The starting design was a 63-residue minibinder with four helices, set against a DUF5071 domain-containing protein from Paenibacillus.

Target: MNQELSALILRSKMDYERLEAVRMTDLCEIPEIIPHLLEWTQDLNWPVAIPIIEKLLAYPVFPIFTTQDGIWKDNVIQYYIRELSLEYKTAFTEELVRIVENPTDDEIDDEVVKSAASALEEINQFLLS

Starting binder: MLKKTVREYLRGPGLSALIEELREKGANDVADEVEKLFEKSDNSKEKKEFYKEAEEIVEKKLN

Structure prediction before any mutation:
């Protein structure tokens, strides 16, 4: 792992030093950090989680819904996807439809289906206006 | 009596609010125990276990 990348990977849920380094970094110059930053959105009670989501909103990224962690998926839908501009929200339409129509067990158990349906309704309202 | 269940607090970004309410109700030892549990919890796959343990601590001691 190159030294620039490793210096931006937070070491704990309270690594405020590296959180500040991330805030000062243009992520377009080191896009390899984005999957690492997304891991810190798994639990919104982690003090670094919301600041990291806020940083990511400036970059149109597409989180991967391959995890079996429905809480993480719901966090991404509710705090990241729904806060994106319409142009970037619509990139998630196919995955949101998949969640509503063919949810996995974690998506059922963690109530992700309701959040995905709400996000789709919001996208549809924008497209009709 | 809490304004929300422990699960409702912790599913969102509500840990600080839960701690604040516990202290406002005079349950400082419970609040300390939950904070220590959170500080020791792994960054990994164990967040649902933390939620369950925190709920048990709060409900057992406030009943």
């Amino acid at each position: 792992m190159n030294q620039e990348l490793s210096a931006l990977i937070l070491r704990s849920k309270m690594d405020y030093e590296r959180l500040e380094a991330v805030r000062m970094t243009d992520l377009c110059e080191i896009p390899e950090i984005i999957p690492h930053l997304l891991e810190w959105t798994q639990d919104l009670n982690w003090p670094v989680a919301i600041p990291i989501i806020e940083k990511l909103l400036a970059y149109p990224v597409f989180p991967i819904f391959t995890t079996q962690d429905g809480i993480w998926k719901d966090n991404v839908i509710q705090y990241y996807i729904r806060e994106l501009s319409l142009e970037y929200k619509t990139a998630f339409t196919e995955e949101l439809v998949r969640i509503v129509e063919n949810p996995t067990d974690d998506e059922i158990d963690d109530e992700v289906v309701k959040s995905a349906a709400s996000a789709l309704e919001e996208i549809n309202q924008f497209l009709l206006s | 009596m809490l304004k929300k269940t422990v699960r409702e607090y912790l599913r969102g970004p509500g840990l600080s609010a839960l701690i604040e309410e516990l202290r406002e109700k005079g349950a400082n030892d419970v609040a300390d125990e939950v904070e220590k549990l959170f500080e020791k919890s792994d960054n990994s796959k164990e967040k649902k276990e933390f939620y369950k343990e925190a709920e048990e601590i709060v409900e057992k001691k406030l009943n």

All structures and binding effects described here came from prediction, with no laboratory measurement behind them. The binder's turn between helices 1 and 2 offered backbone hydrogen bonds to target N45. Binder F38 lay against target K13 and W46, while R11, K47, K48 and Y51 surrounded target I71 and reached the nearby aspartates.

The first variant combined G12S and K47R. G12 had hydrogen-bonded to target N45 through its backbone, and K47 had rested against target Q42, D43 and I71 while pairing with D69. The pair was predicted to improve binding greatly and became the baseline. R47 kept those contacts and added a hydrogen bond to the target's Q42 backbone, the S12 backbone switched to target Y79, and binder R7 engaged target D109 and D110. Arginine's broad charged head may suit this acidic patch, though neither swap was tested alone.

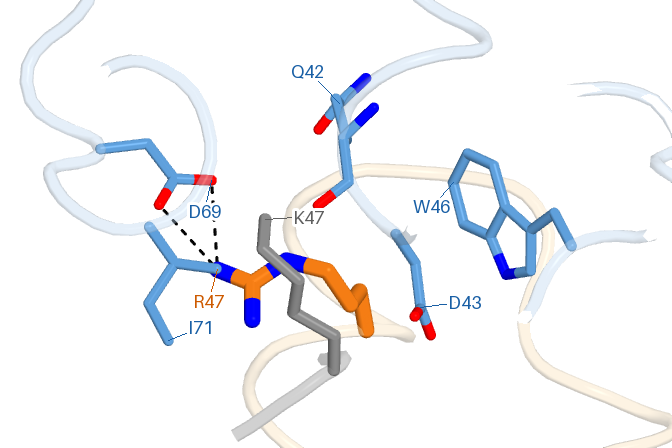
K47R with target Q42, D43, W46, D69 and I71, showing the old side chain in gray, the new in orange and target residues in blue. Only one of the repeated predictions is pictured each time, with dashes for its possible hydrogen bonds; some don't hold up in repeat predictions, and the text doesn't count them.

Next came S12G, A27L and V58I. Only S12 had a regular target partner, Y79. The set was predicted to be beneficial and was carried forward. Glycine kept the backbone bond to Y79, so that bond did not require serine. L27 and I58 stayed off the target, leaving the gain unexplained by contacts.

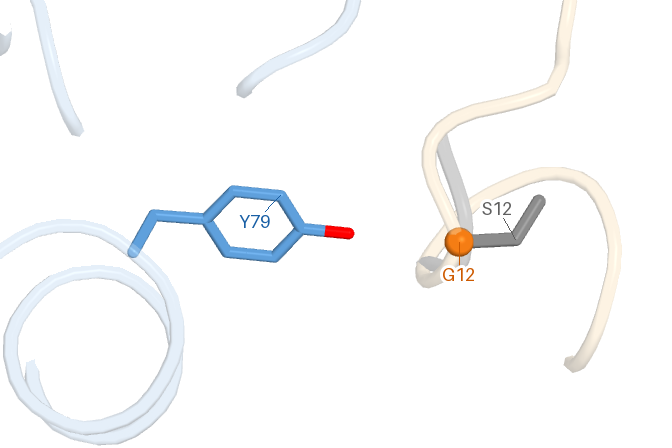
S12G beside target Y79.

R11Q, G14S and E39I changed the arginine that touched target I71, D74 and D110, and residues whose backbones bonded to target N45 and K13, respectively. Binding was predicted to be severely impaired, and no reliable placement emerged. Glutamine cannot form the salt bridge to D74, one plausible cause.

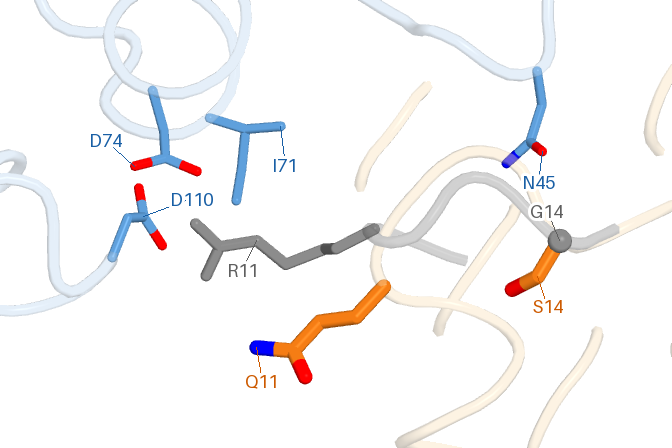
R11Q and G14S near target N45, I71, D74 and D110.

R11N, G12R and Y51H again altered R11, along with the glycine at target Y79 and the tyrosine lying against target D43 and I71. The predicted effect was strongly deleterious, with the binder's position left uncertain. Shortening both residues 11 and 51 may have uncovered I71.

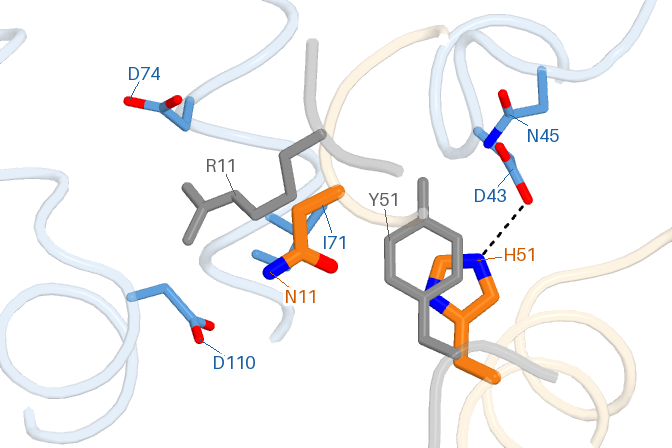
R11N and Y51H near target D43, I71, D74 and D110.

In S16K, F38W and R47K, S16 had no lasting partner, F38 had nestled against target K13, N45 and W46, and R47 had paired with target D69. This variant was predicted to impair binding badly and could not be placed with confidence. Tryptophan may have been too bulky, and the return to lysine may also have cost something.

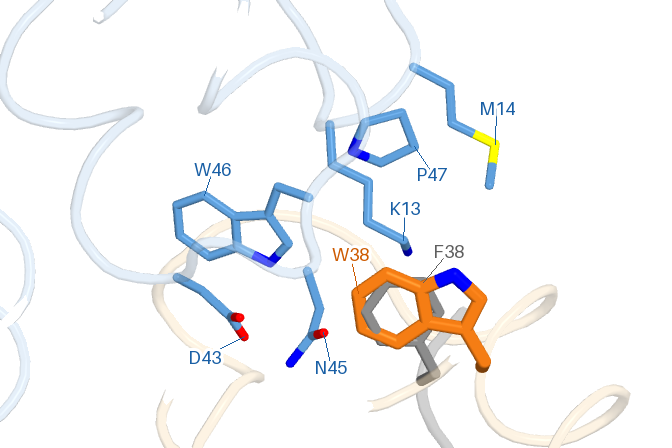
F38W among target K13, N45, W46 and P47.

R7E, R11K and R47L replaced arginines facing the target's acids: R7 grazed D109 and D110, R11 paired with D74, and R47 with D69. A large loss of binding was predicted, without a dependable structure. Removing or reversing positive charge probably suited this surface poorly.

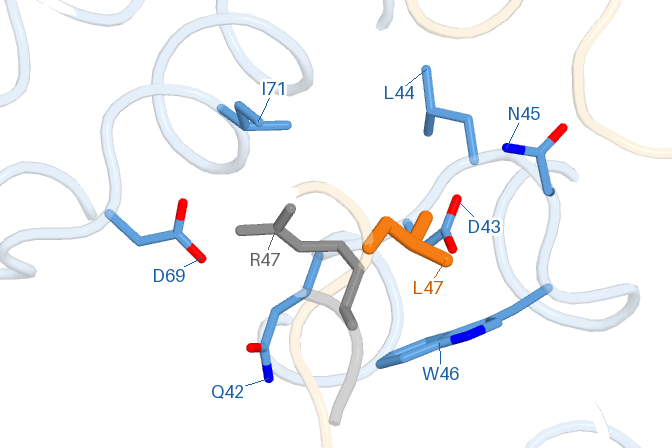
R47L, overlaid on the baseline pose, near target Q42, D43, D69 and I71.

P13Q, N43F and Y51N followed. P13 had leaned on target L44, N45 and Y79, N43 had brushed target Q42 and W46, and Y51 had hydrogen-bonded to target D43. Together they were predicted to be highly deleterious. Q13 retained only L44, F43 skimmed target W40, and N51 scarcely reached D43. Losing the proline and tyrosine rings likely loosened the fit.

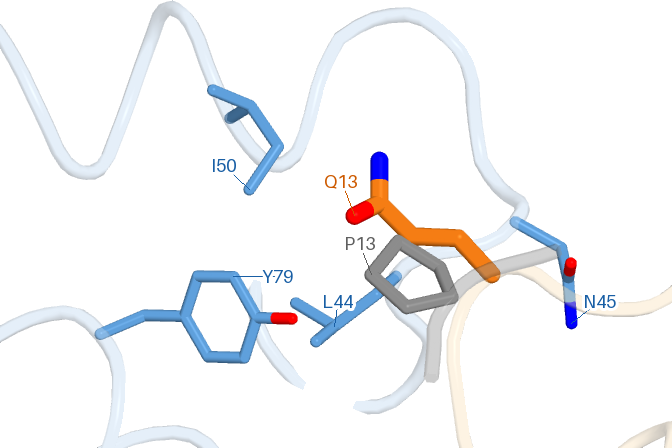
P13Q near target L44, N45 and Y79.

P13M, K40W and F50G changed the same proline, a lysine in slight contact with target K13, and a phenylalanine without target partners. The swaps were predicted to impair binding heavily, and the docking was unresolved. Glycine in helix 4 and the loss of proline from the turn could both have unsettled the binder's shape.

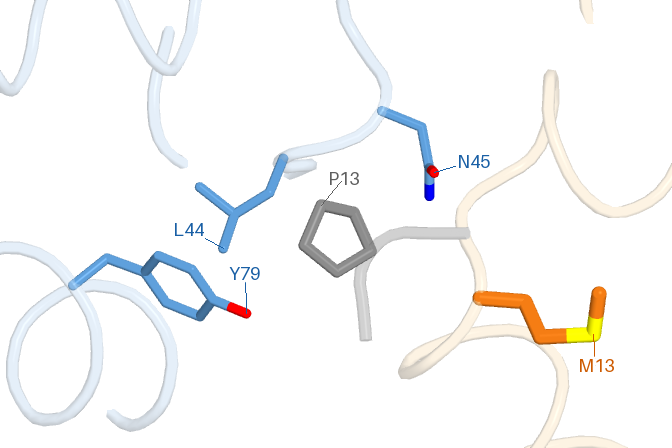
P13M, overlaid on the baseline pose, near target L44, N45 and Y79.

L15M, E39D and Y51R involved residues contacting target N45, K13, and D43 with I71, respectively. The prediction was markedly deleterious. M15 and D39 preserved their predecessors' contacts, while R51 gave up D43 for target D69 and the Q42 backbone. Binder G12 lost target Y79, P13 lost N45, and F38 lost W46, suggesting that new salt bridges could not offset a disturbed fit.

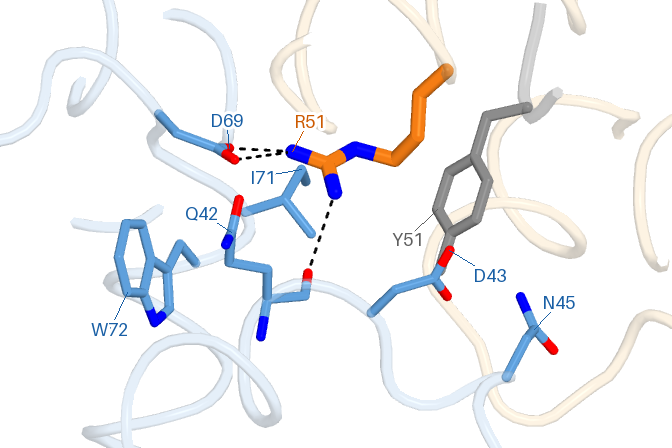
Y51R near target Q42, D43, D69 and I71.

R47A, F50D and Y51H replaced the partner of target D69, the noncontacting F50, and the ring against target D43 and I71. Binding was predicted to suffer greatly. H51 kept the tyrosine's contacts, but A47 lost D69 and I71, and D50 sat close to target D43. A missing salt bridge and like-charge repulsion were the likely costs.

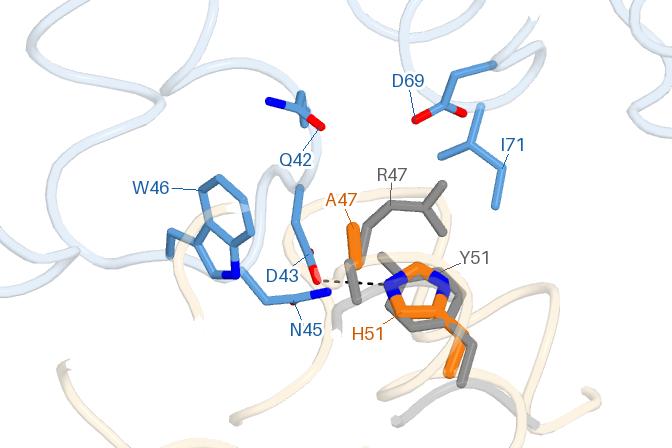
R47A and Y51H near target Q42, D43, D69 and I71.

P13K, L15E and K40R altered the proline and leucine that flanked target N45, plus the lysine near target K13. They were predicted to be strongly deleterious, yielding no trustworthy arrangement. Charged side chains may fit poorly where nonpolar ones had enclosed N45.

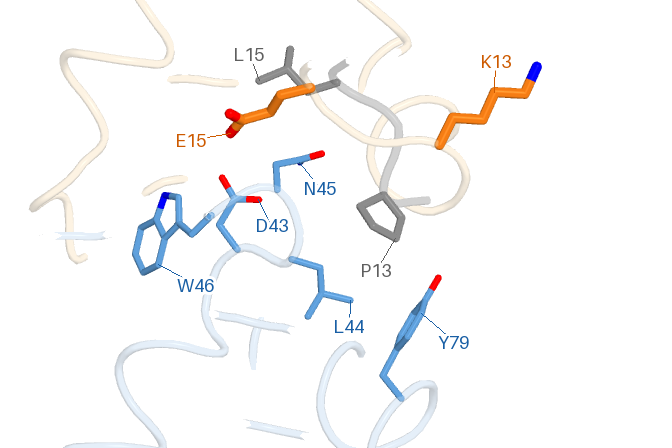
L15E and P13K, overlaid on the baseline pose, near target L44, N45 and Y79.

D42E, R47E and Y51L came next. D42 had touched target S12 and formed a salt bridge with K13, while R47 and Y51 shared target D43 and I71. The variant was predicted to impair binding sharply, and its orientation was uncertain. E47 would face the target's acids with a like charge, and leucine cannot supply tyrosine's hydrogen bond.

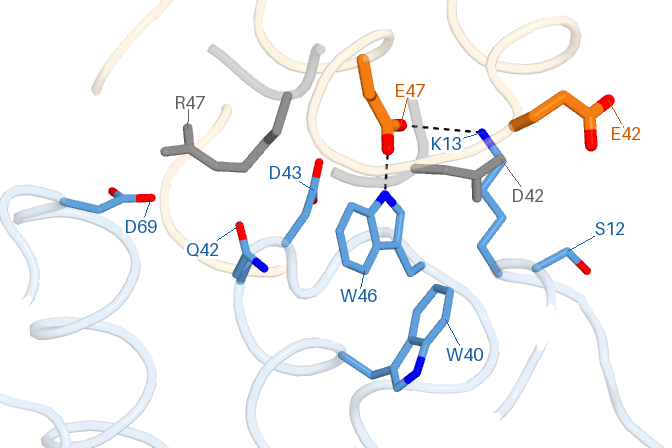
R47E and D42E near target S12, K13, D43 and D69.

P13G and S44K changed the proline at target L44, N45 and Y79 and a serine hydrogen-bonded to target Q42. The pair was predicted to be very deleterious. G13 made only glancing contact with L44 and N45, while K44 moved to target E39 and W40, forming a salt bridge with the former. Backbone bonds to target Y79, K13 and W46 disappeared, consistent with a shifted binder.

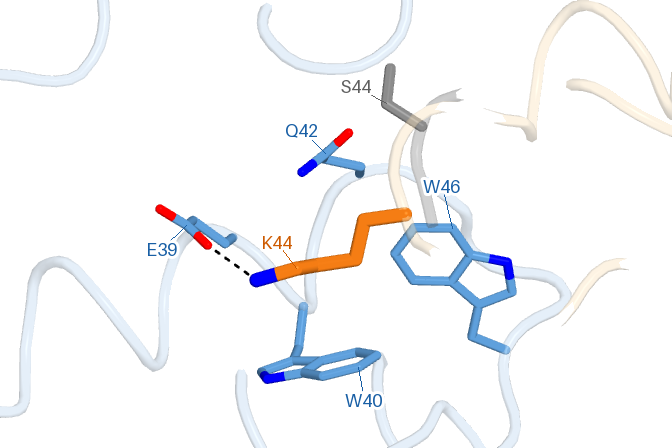
S44K near target E39, W40 and Q42, with the old binder overlaid on the new pose.

F38D and S44L replaced the ring beside target K13, N45 and W46 and the serine at target Q42. The predicted harm to binding was large, and no convincing complex formed. Aspartate lacks the ring's nonpolar surface, and leucine has no side-chain hydrogen bond to offer.

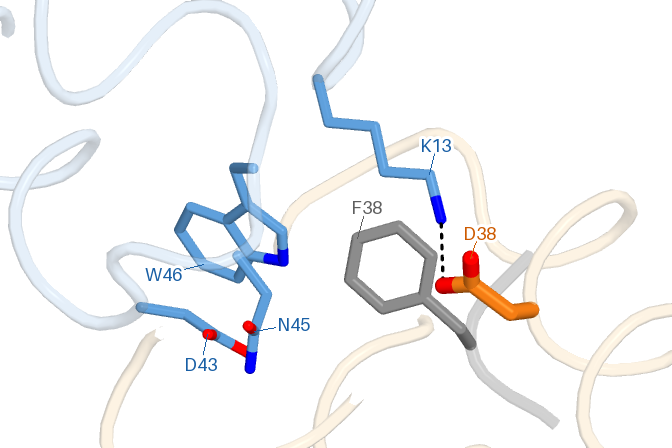
F38D near target K13, N45 and W46.

L15E, N43H and R47N altered the leucine on target N45, the asparagine lightly touching target Q42 and W46, and the arginine paired with target D69. The set was predicted to be severely deleterious, with no settled binding mode. A short, neutral residue 47 probably could not replace that pairing, and E15 may have compounded the loss.

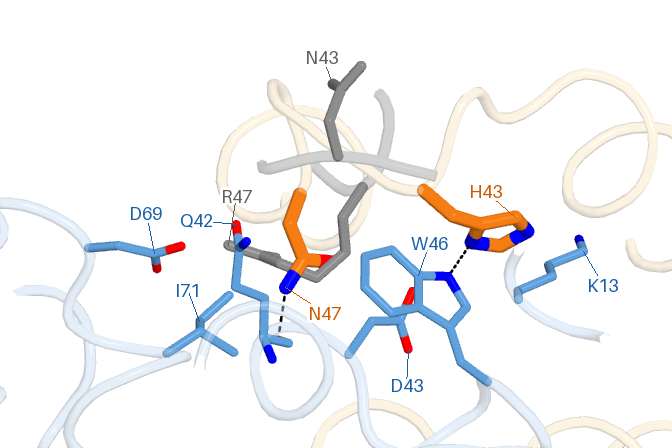
R47N and N43H near target Q42, D43, W46 and D69.

P13L, F38L and R47E changed the rings on either side of target N45 and the same arginine. They were predicted to impair binding greatly, again without a credible placement. Repulsion from target D43 and D69 may have mattered, though the leucines' share could not be separated.

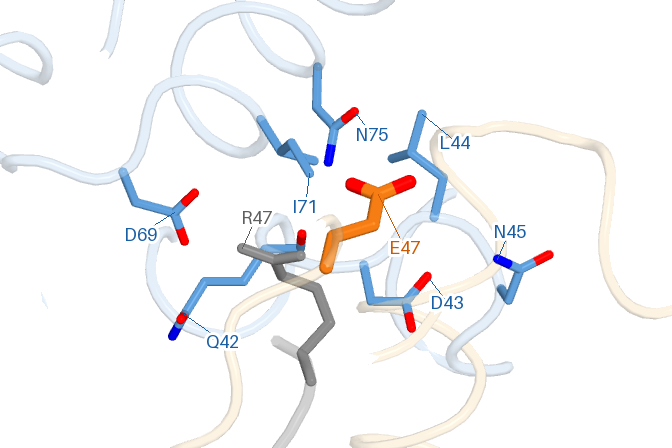
R47E, overlaid on the baseline pose, near target Q42, D43, D69 and I71.

L15V and E39K involved the leucine on target N45 and the glutamate whose backbone bonded to target K13. The outcome was predicted to be strongly deleterious. V15 kept its contacts, but K39 lost K13, as did the backbone of binder F38, and G12 slipped from target Y79 to N45. Added positive charge near K13 may have pushed helix 3 away.

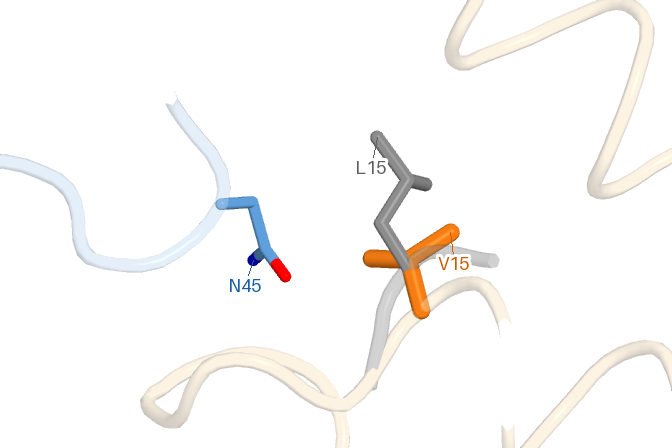
L15V beside target N45.

S44Q, K45E and E49K changed the serine at target Q42 and two helix 4 residues that made no regular target contact. The combination was predicted to improve binding and became the baseline. Q44 lay against target Q42 and W72 and hydrogen-bonded to T67 and D69, while binder S41 gained a hydrogen bond to target W46. Glutamine's reach and polar tip offered the likeliest explanation, although E45 and K49, still clear of the target, may have helped indirectly.

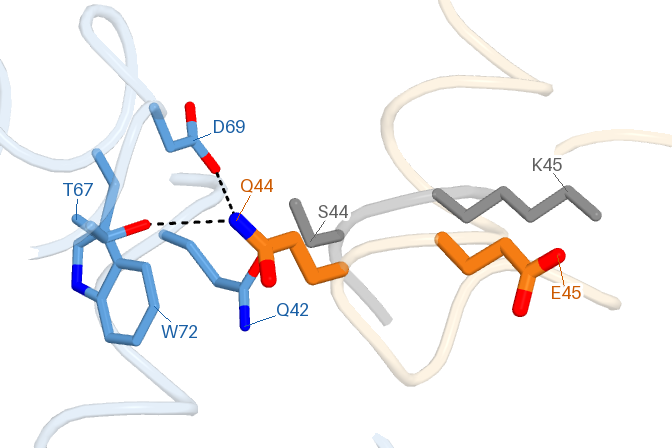
S44Q and K45E, with target Q42, T67, D69 and W72.

That variant was the best overall, carrying A27L, S44Q, K45E, K47R, E49K and V58I. Its interface was modelled with confidence, and it was predicted to bind far better than the start.

Final binder: MLKKTVREYLRGPGLSALIEELREKGLNDVADEVEKLFEKSDNQEERKKFYKEAEEIIEKKLN

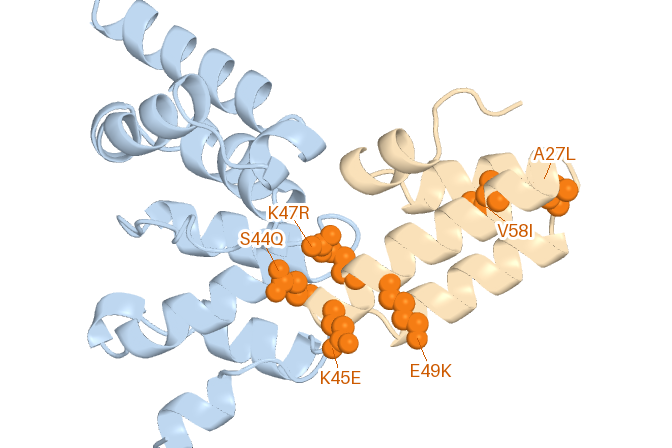
The final complex, with the target in pale blue, the binder in pale orange and side chains differing from the start as orange spheres.

Because swaps always came in groups, preferences at single positions remained inferences. The predictions favored arginines at binder positions 7, 11 and 47, facing target D110, D74 and D69, and tyrosine at 51 to cover target I71 and hydrogen-bond to D43. Around target N45 they favored the G12–P13–G14–L15 turn, with its backbone bonds and nonpolar side chains, and phenylalanine at 38. They also favored the acidic E39 and D42 near target K13, and glutamine at 44, long and polar enough to reach target T67 and D69. They disfavored acids near target D43 and D69, lysine at binder position 39, replacing the proline or the interface aromatic rings, and gaining a salt bridge at the expense of the backbone hydrogen bonds.